How does a small protein hold a surface that is greasy in one place, positively charged in the next, and lined with loop backbone that still has hydrogen bonds to make? That is the problem posed by this site on Rpl27a, a protein of the large ribosomal subunit, here from the microsporidian family Enterocytozoonidae. A binder needs nonpolar side chains for the greasy patches, acidic ones near the lysines and arginine, and polar groups that can reach the backbone. Every structure here is a computer model, and every verdict on binding is a calculation, not a laboratory measurement.

Target, Rpl27a: MIFEKNMIVVMTKGRMASKKAVVLSVIDESYVIVAGINRIPYKVKEHMAEWQKKKAEKFLTFVKRVNVKHLIATRYVLETSLPNIVEGKDISNVAVKSEVNKEANKVLKEVLDSNECAFLFKEMNIKA

Starting binder, 88 residues: GSLRPRYPFFEDDETYEEFERRFREFVREAFERVKGMSEEERIKRLLKESKEFARRFFKTNGIKISERNLLIFNEAWLQEFLAELEQQ

Predicted structure:
């Protein structure tokens, strides 16, 4: 098993194919839980209405249990260890998964704002 | 840095390490060839050429991969190595 916590990976299957993610936890030899980037903020300036500015600021994430065969590992590992967001949580439960994603969103937004890992937030040109 | 085997469809570490070495060399050379182009044209050219390189390598070594995964793999590696080169 080459996948480890805090490693940056790329999704290869499903609706989120081509999105980048970070390994939150390794379940076993076949499965990991990841927190991924669905949408990053963009800045469009000055003449935008307030609702347009709020839309441009959206930062959307996802949390998913993924078979490692559907991931591409990268050489990047986050230097700052992520908190144990998924510890003791059963993300097969929709409400629990939503709660975990809210926490992942906060943590990943801090990473984005700190410019700690530009690679994680660089979007792929390929559409799934 | 320390690179690890990334793909389950590589049957052995030697083939993966050879791919990594050749792909890295290819990207470095291609990066120099495209320096005079616009950023949009550079990215377009690099994606096309690196995809062709990866496809040939996988075919020569009998590595099975879907076209979609080849494209995702290719861009992920390209972004990784371009970021490395921009730090130099």
């Amino acid at each position: 098993m080459i996948f480890e916590k805090n490693m940056i990976v790329v999704m290869t299957k499903g609706r989120m194919a081509s999105k980048k993610a970070v390994v939150l936890s390794v379940i076993d030899e076949s499965y990991v839980i990841v927190a991924g980037i669905n949408r990053i903020p963009y800045k469009v300036k000055e003449h935008m209405a307030e609702w347009q500015k709020k839309k441009a600021e959206k930062f959307l994430t996802f949390v998913k249990r993924v078979n490692v065969k559907h991931l591409i590992a990268t050489r990047y590992v986050l230097e700052t260890s992520l908190p144990n967001i998924v510890e003791g949580k059963d993300i097969s439960n929709v409400a629990v998964k939503s709660e975990v994603n809210k926490e992942a969103n906060k943590v990943l937004k801090e990473v984005l704002d700190s410019n700690e890992c530009a690679f994680l937030f660089k979007e792929m040109n390929i559409k799934a | 840095g320390s690179l690890r085997p990334r793909y389950p469809f590589f049957e052995d570490d030697e083939t993966y390490e050879e791919f990594e070495r050749r792909f890295r060399e290819f990207v470095r050379e291609a990066f120099e060839r495209v320096k005079g182009m616009s950023e949009e044209e550079r990215i377009k050219r690099l994606l096309k050429e690196s995809k062709e390189f990866a496809r040939r390598f996988f075919k020569t070594n009998g590595i099975k991969i879907s076209e979609r995964n080849l494209l995702i793999f290719n861009e992920a590696w390209l972004q990784e190595f371009l970021a490395e080169l921009e730090q130099q």

In the starting model, the binder's third helix supplies most of the interface. Its Glu75 hydrogen-bonds to target Asn125 and to the backbone of Asn125 and Ile126, its Gln79 reaches Lys20 and the backbone of Glu123, and its Glu80 and Glu84 form salt bridges with target Arg75. A loop near the binder's start adds Arg6 and Tyr7. Below, "the template" is the best design so far; a mutant replaces it only by ranking higher.

## Arg6 to leucine

What happens when R6L replaces a charged loop residue with a nonpolar one?

Prediction: binding is essentially unchanged, so the template stays as it is. Arg6 hydrogen-bonds to the backbone of target Thr74 and lies against Arg75. Leu6 turns instead to Ile2, Phe3 and Ala73. Nonpolar contact probably makes up for the lost hydrogen bond.

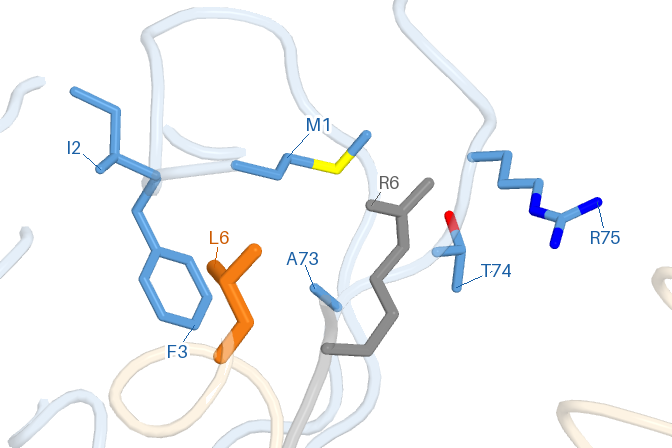
R6L, with the old side chain in gray, the new one in orange, and target residues including Ile2, Phe3, Ala73, Thr74 and Arg75 in blue. Throughout, dashed lines are the polar contacts of just the one model drawn; a bond that most other predictions lack is treated as absent in the text.

## Leu3 to valine with Asn69 to threonine

What does the double mutant L3V/N69T do, with one substitution near the start of the chain and one in helix 3?

Prediction: it is far superior to the template by the score, and both substitutions are carried forward. Residue 3 has no lasting target contact before or after. At position 69, asparagine only grazes target Thr12, while threonine settles against it. Binder Glu80 loses its contact with Thr74 and a backbone hydrogen bond to Tyr76. The closer fit at Thr12 may contribute, but the two changes are never separated, so neither earns the credit.

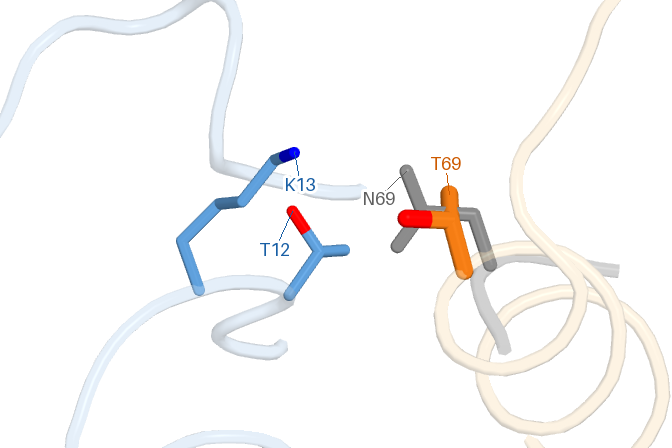
N69T, shown with target residues Thr12 and Lys13.

## Tyr7 to glutamine

Can a smaller, polar side chain serve at loop position 7, as in Y7Q?

Prediction: the substitution is expected to help, and Gln7 enters the template. Tyr7 lies on target Ile72 and hydrogen-bonds to the backbone of Ala73. Gln7 keeps both interactions and adds contact with Ala73 itself. Nearby, binder Phe9 now meets Ile72, and binder Arg4 lies along target Arg75 despite the like charges. A plausible reason is that glutamine keeps the polar link while being less bulky.

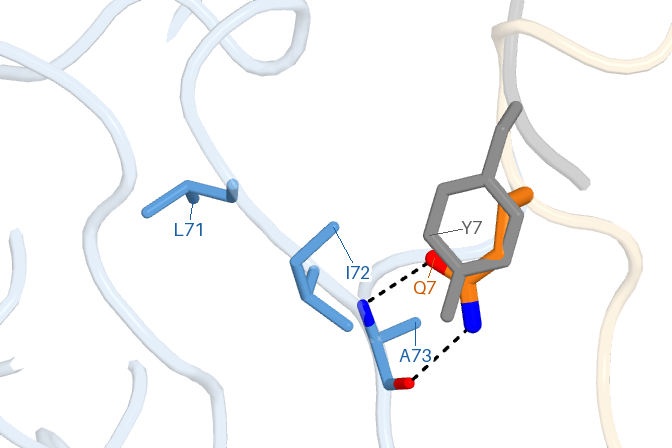
Y7Q, shown with target residues Leu71, Ile72 and Ala73.

## Arg68 to histidine

Does R68H, in helix 3, change how the binder meets the loop around Ala17?

Prediction: this mutant comes out level with the template, which keeps Arg68. The arginine rests on target Ala17. The histidine spreads light contact over Thr12, Ala17, Ile126, Lys127 and Ala128, without a firm hold on any of them. More neighbors but weaker contacts may simply balance out.

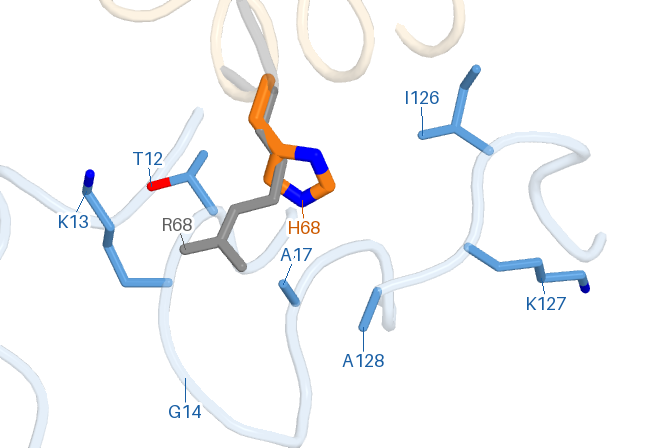
R68H, shown with target residues including Thr12, Ala17, Ile126, Lys127 and Ala128.

## Gln7 to leucine

With glutamine now at position 7, would the nonpolar side chain of Q7L suit target Ile72 better?

Prediction: the mutant underperforms the template in silico, and Gln7 stays. Leu7 still covers Ile72 but loses its contact with Ala73 and the hydrogen bond to that residue's backbone. Binder Arg4 also leaves target Arg75, and binder Phe9 leaves target Ile72, while binder Pro5 and Pro8 pick up Phe3 and Lys69. Leucine's side chain cannot hydrogen-bond, which likely accounts for part of the loss.

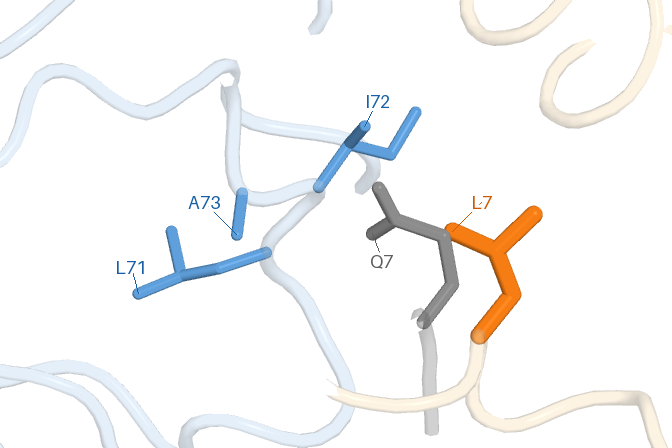
Q7L, shown with target residues Leu71, Ile72 and Ala73.

## Arg4 to leucine

Binder Arg4 sits in the loop close to target Arg75, a positive charge beside a positive charge. What does R4L do by removing one of them?

Prediction: the substitution is computed to be unfavorable, and Arg4 remains. Leu4 still lies against target Arg75, and binder Glu80 even gains a salt bridge with that arginine. These contacts do not explain the decline; if anything, they suggest the opposite.

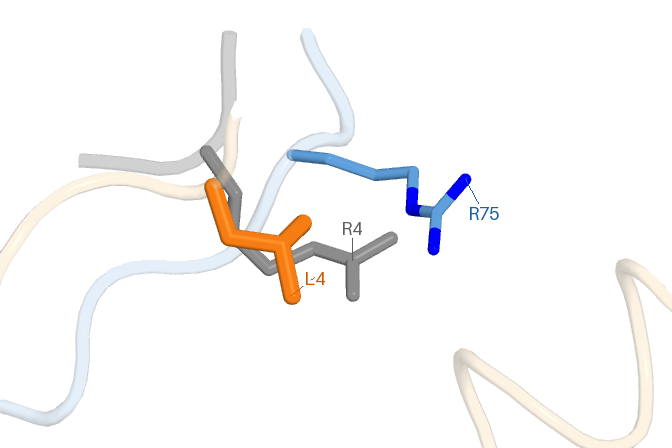
R4L, shown with target residue Arg75.

## Arg6 to phenylalanine

What if position 6 takes a large aromatic ring, as in R6F?

Prediction: binding is reduced, and the template keeps Arg6. In the current template, Arg6 only grazes target Ile2, and Phe6 does no more. The differences lie next door: binder Arg4 loses target Arg75, and Gln7 loses its contacts with Ile72 and Ala73. The bulky ring may disturb the loop around it while gaining nothing itself.

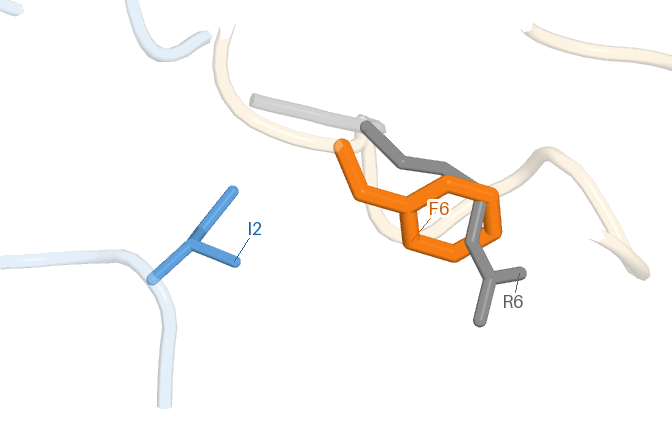
R6F, shown with target residue Ile2.

## Arg68 to methionine

Does the flexible, uncharged side chain of R68M do more at this helix 3 position?

Prediction: no real difference from the template is expected, so Arg68 stays. Its contact with target Ala17 gives way to slight touches on Thr12, Ile126, Lys127 and Ala128. As with histidine, the contact is broad but loose, which fits a result with no clear gain.

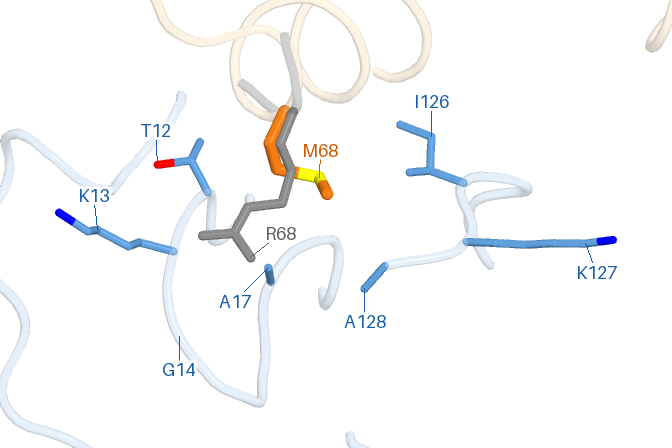
R68M, shown with target residues including Thr12, Ala17, Ile126, Lys127 and Ala128.

## Leu47 to arginine with Glu80 to proline

What does L47R/E80P do, pairing a new charge in helix 2 with a proline in helix 3?

Prediction: the double mutant is far inferior by the score, and neither substitution is kept. Arg47 makes firmer contact with target Asn125 than Leu47 does. Pro80 keeps Tyr76 and Phe119 but drops Thr74, and in the loop binder Arg4 and Pro5 lose Arg75 and Ile2. Proline fits poorly inside a helix, so it is the likelier culprit, though the pair is not tested apart.

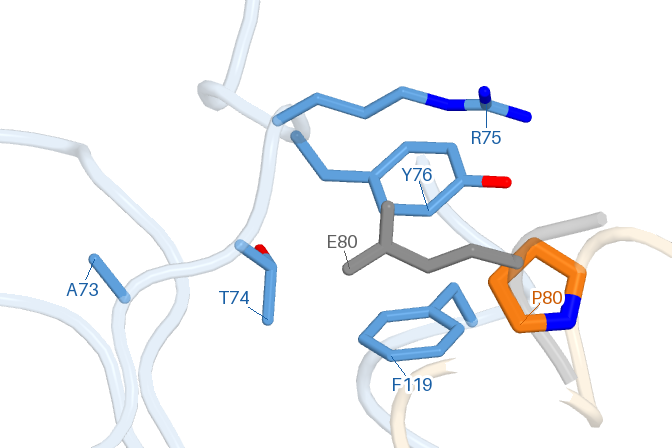
E80P, shown with target residues Ala73, Thr74, Arg75, Tyr76 and Phe119.

## Glu75 to methionine

Binder Glu75, in helix 3, faces the target's Met124 to Ile126 stretch. Can E75M replace its charge with nonpolar bulk?

Prediction: the substitution is expected to hurt badly, and Glu75 stays. Met75 still covers Met124 and Ile126, but every hydrogen bond disappears: the one to Asn125's side chain and those to the backbone of Asn125 and Ile126. Binder Ala76 gains Met124, which is evidently not enough. The lost polar network is the probable cause.

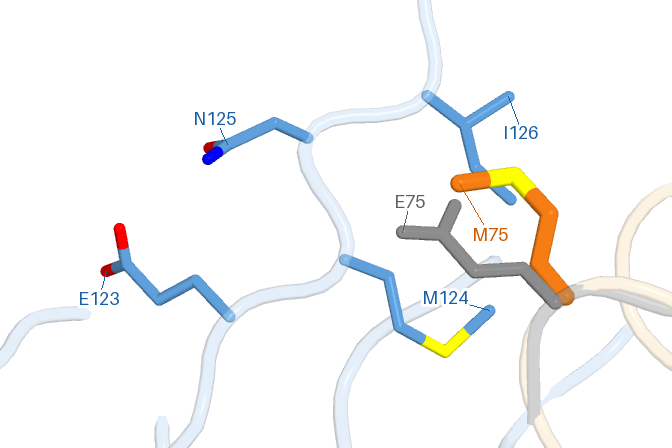
E75M, shown with target residues Glu123, Met124, Asn125 and Ile126.

## Leu47 to phenylalanine with Glu75 to arginine

Can L47F/E75R work, with a ring in helix 2 and a reversed charge in helix 3?

Prediction: a large drop in binding is computed, and the template is unchanged. Phe47 finds no lasting target contact, where Leu47 grazes Asn125. Binder Arg75 does hydrogen-bond to the backbone of Met124 and Asn125, but it loses the bonds to Ile126's backbone and Asn125's side chain. That partial replacement may be too little, although the two changes cannot be judged separately.

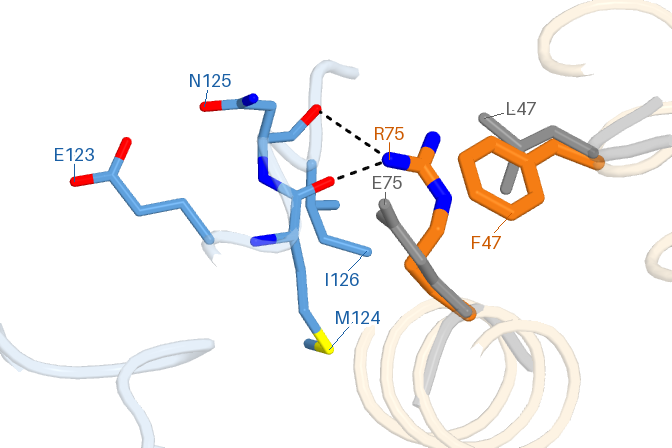
E75R and L47F, shown with target residues Glu123, Met124, Asn125 and Ile126.

## Ala76 to valine

What does a modest increase in nonpolar size, A76V, do in helix 3?

Prediction: the mutant outperforms the template in silico, and Val76 is carried forward. Ala76 only skims Val10, Phe119 and Met124 of the target. Val76 sits firmly against Val10, Ile72, Thr74 and Met124, and binder Glu80 gains a hydrogen bond to the backbone of target Arg75. The larger nonpolar side chain probably fills this greasy patch better.

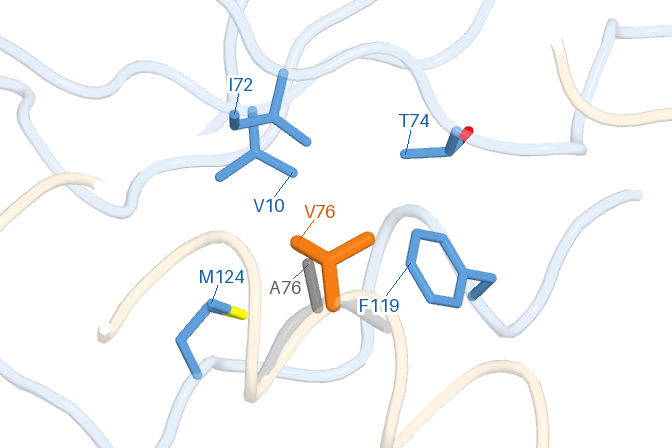
A76V, shown with target residues Val10, Ile72, Thr74, Phe119 and Met124.

## Ser50 to glycine

Does S50G matter, at a helix 2 position with no lasting target contact?

Prediction: it ranks about level with the template, and Ser50 stays. Gly50 meets nothing on the target either. Binder Leu47 loses its contact with Asn125, a shift that appears to cost little.

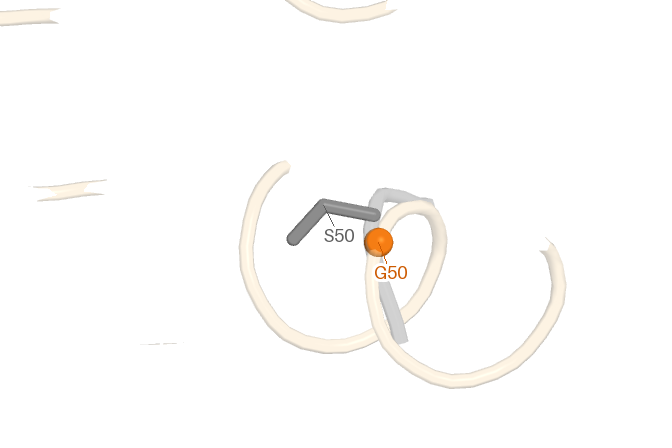
S50G, with no target residue close enough to be drawn.

## Glu75 to lysine

What does E75K do, reversing the charge at position 75 with no other change?

Prediction: the substitution is strongly unfavorable, and Glu75 is retained. Lys75 only skims Met124 and Ile126, and all of the glutamate's hydrogen bonds are gone. Binder Leu47 and Leu71 also lose Asn125 and Ile126. Binder Arg42 gains a hydrogen bond to the backbone of Ala128, without rescuing the result. Losing the acidic group's bonds is again the likely reason.

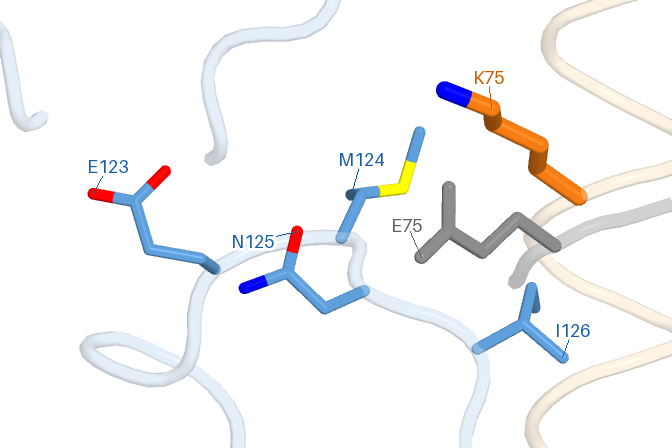
E75K, shown with target residues Glu123, Met124, Asn125 and Ile126.

## Arg68 to tyrosine

What does R68Y bring to position 68, a ring that also carries a hydroxyl group?

Prediction: binding is improved, and Tyr68 joins the template. Where Arg68 rests only on Ala17, Tyr68 lies against Thr12, Ala17, Lys127 and Ala128 and hydrogen-bonds to the backbone of Lys127. Binder Glu84 loses some contact with target Arg75. Tyrosine's size and polar group together may secure what histidine and methionine only brush.

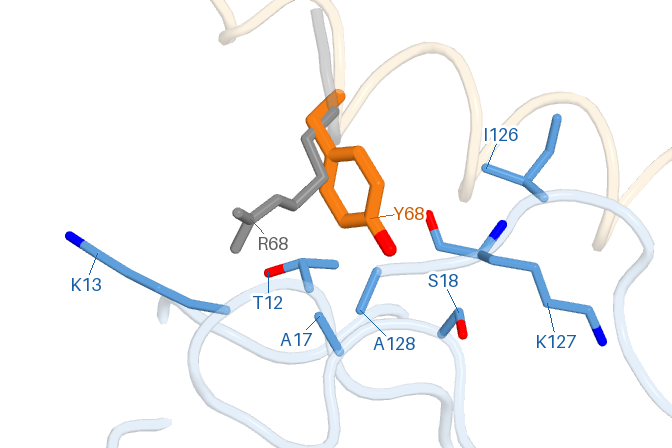
R68Y, shown with target residues including Thr12, Ala17, Ile126, Lys127 and Ala128.

## Glu14 to arginine

Does E14R, a charge reversal in helix 1, have any effect?

Prediction: binding is unchanged, and the template keeps Glu14. Neither side chain has a lasting contact with the target, which fits the flat result.

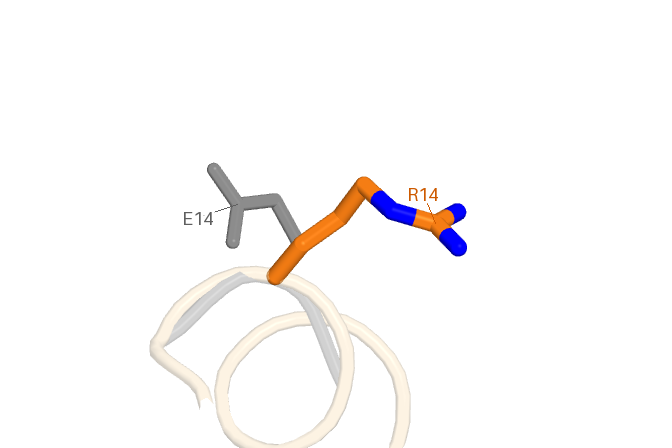
E14R, with no target residue close enough to be drawn.

## The best design

The overall best is the R68Y mutant, which carries L3V, N69T, Y7Q, A76V and R68Y. It ranks far above the starting design, and its modelled interface is confident.

Final binder: GSVRPRQPFFEDDETYEEFERRFREFVREAFERVKGMSEEERIKRLLKESKEFARRFFKTNGIKISEYTLLIFNEVWLQEFLAELEQQ

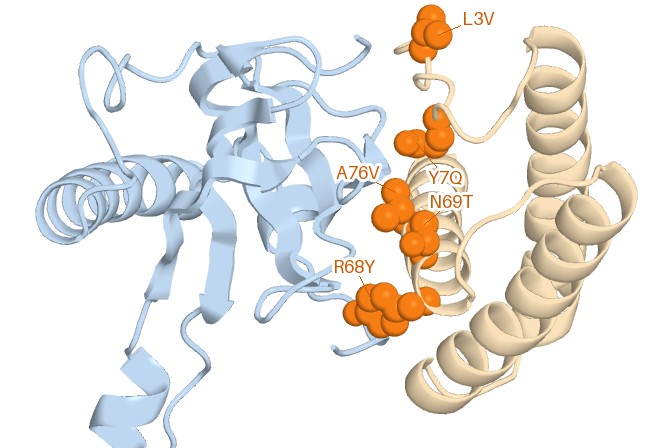
The whole final complex, with the target in pale blue, the binder in pale orange, and the side chains that differ from the start as orange spheres.

## What this target wants from a binder

The predictions most clearly favor glutamate at binder position 75, where it hydrogen-bonds along target Asn125 and Ile126. Methionine and lysine each cost a great deal there, and arginine does too, though only alongside L47F. Position 7 favors a side chain that covers Ile72 and also bonds to the backbone of Ala73: glutamine ranks above both tyrosine and leucine.

Position 76 favors valine over alanine against the patch of Val10, Ile72 and Met124. Position 68 favors tyrosine, while arginine, histidine and methionine rank alike. Threonine at 69 looks useful against Thr12, but it arrives together with L3V.

In the front loop, the predictions favor keeping Arg4 over leucine, for reasons the contacts do not show, and avoiding phenylalanine at 6, where leucine is tolerated in the starting design. Proline at 80 is best avoided, with the caution that it is tested only with L47R. Binder Gln79 and Glu84 also hold polar or charged contacts in the final model, but no substitution tests them. Changes far from the target, at 14 and 50, offer little.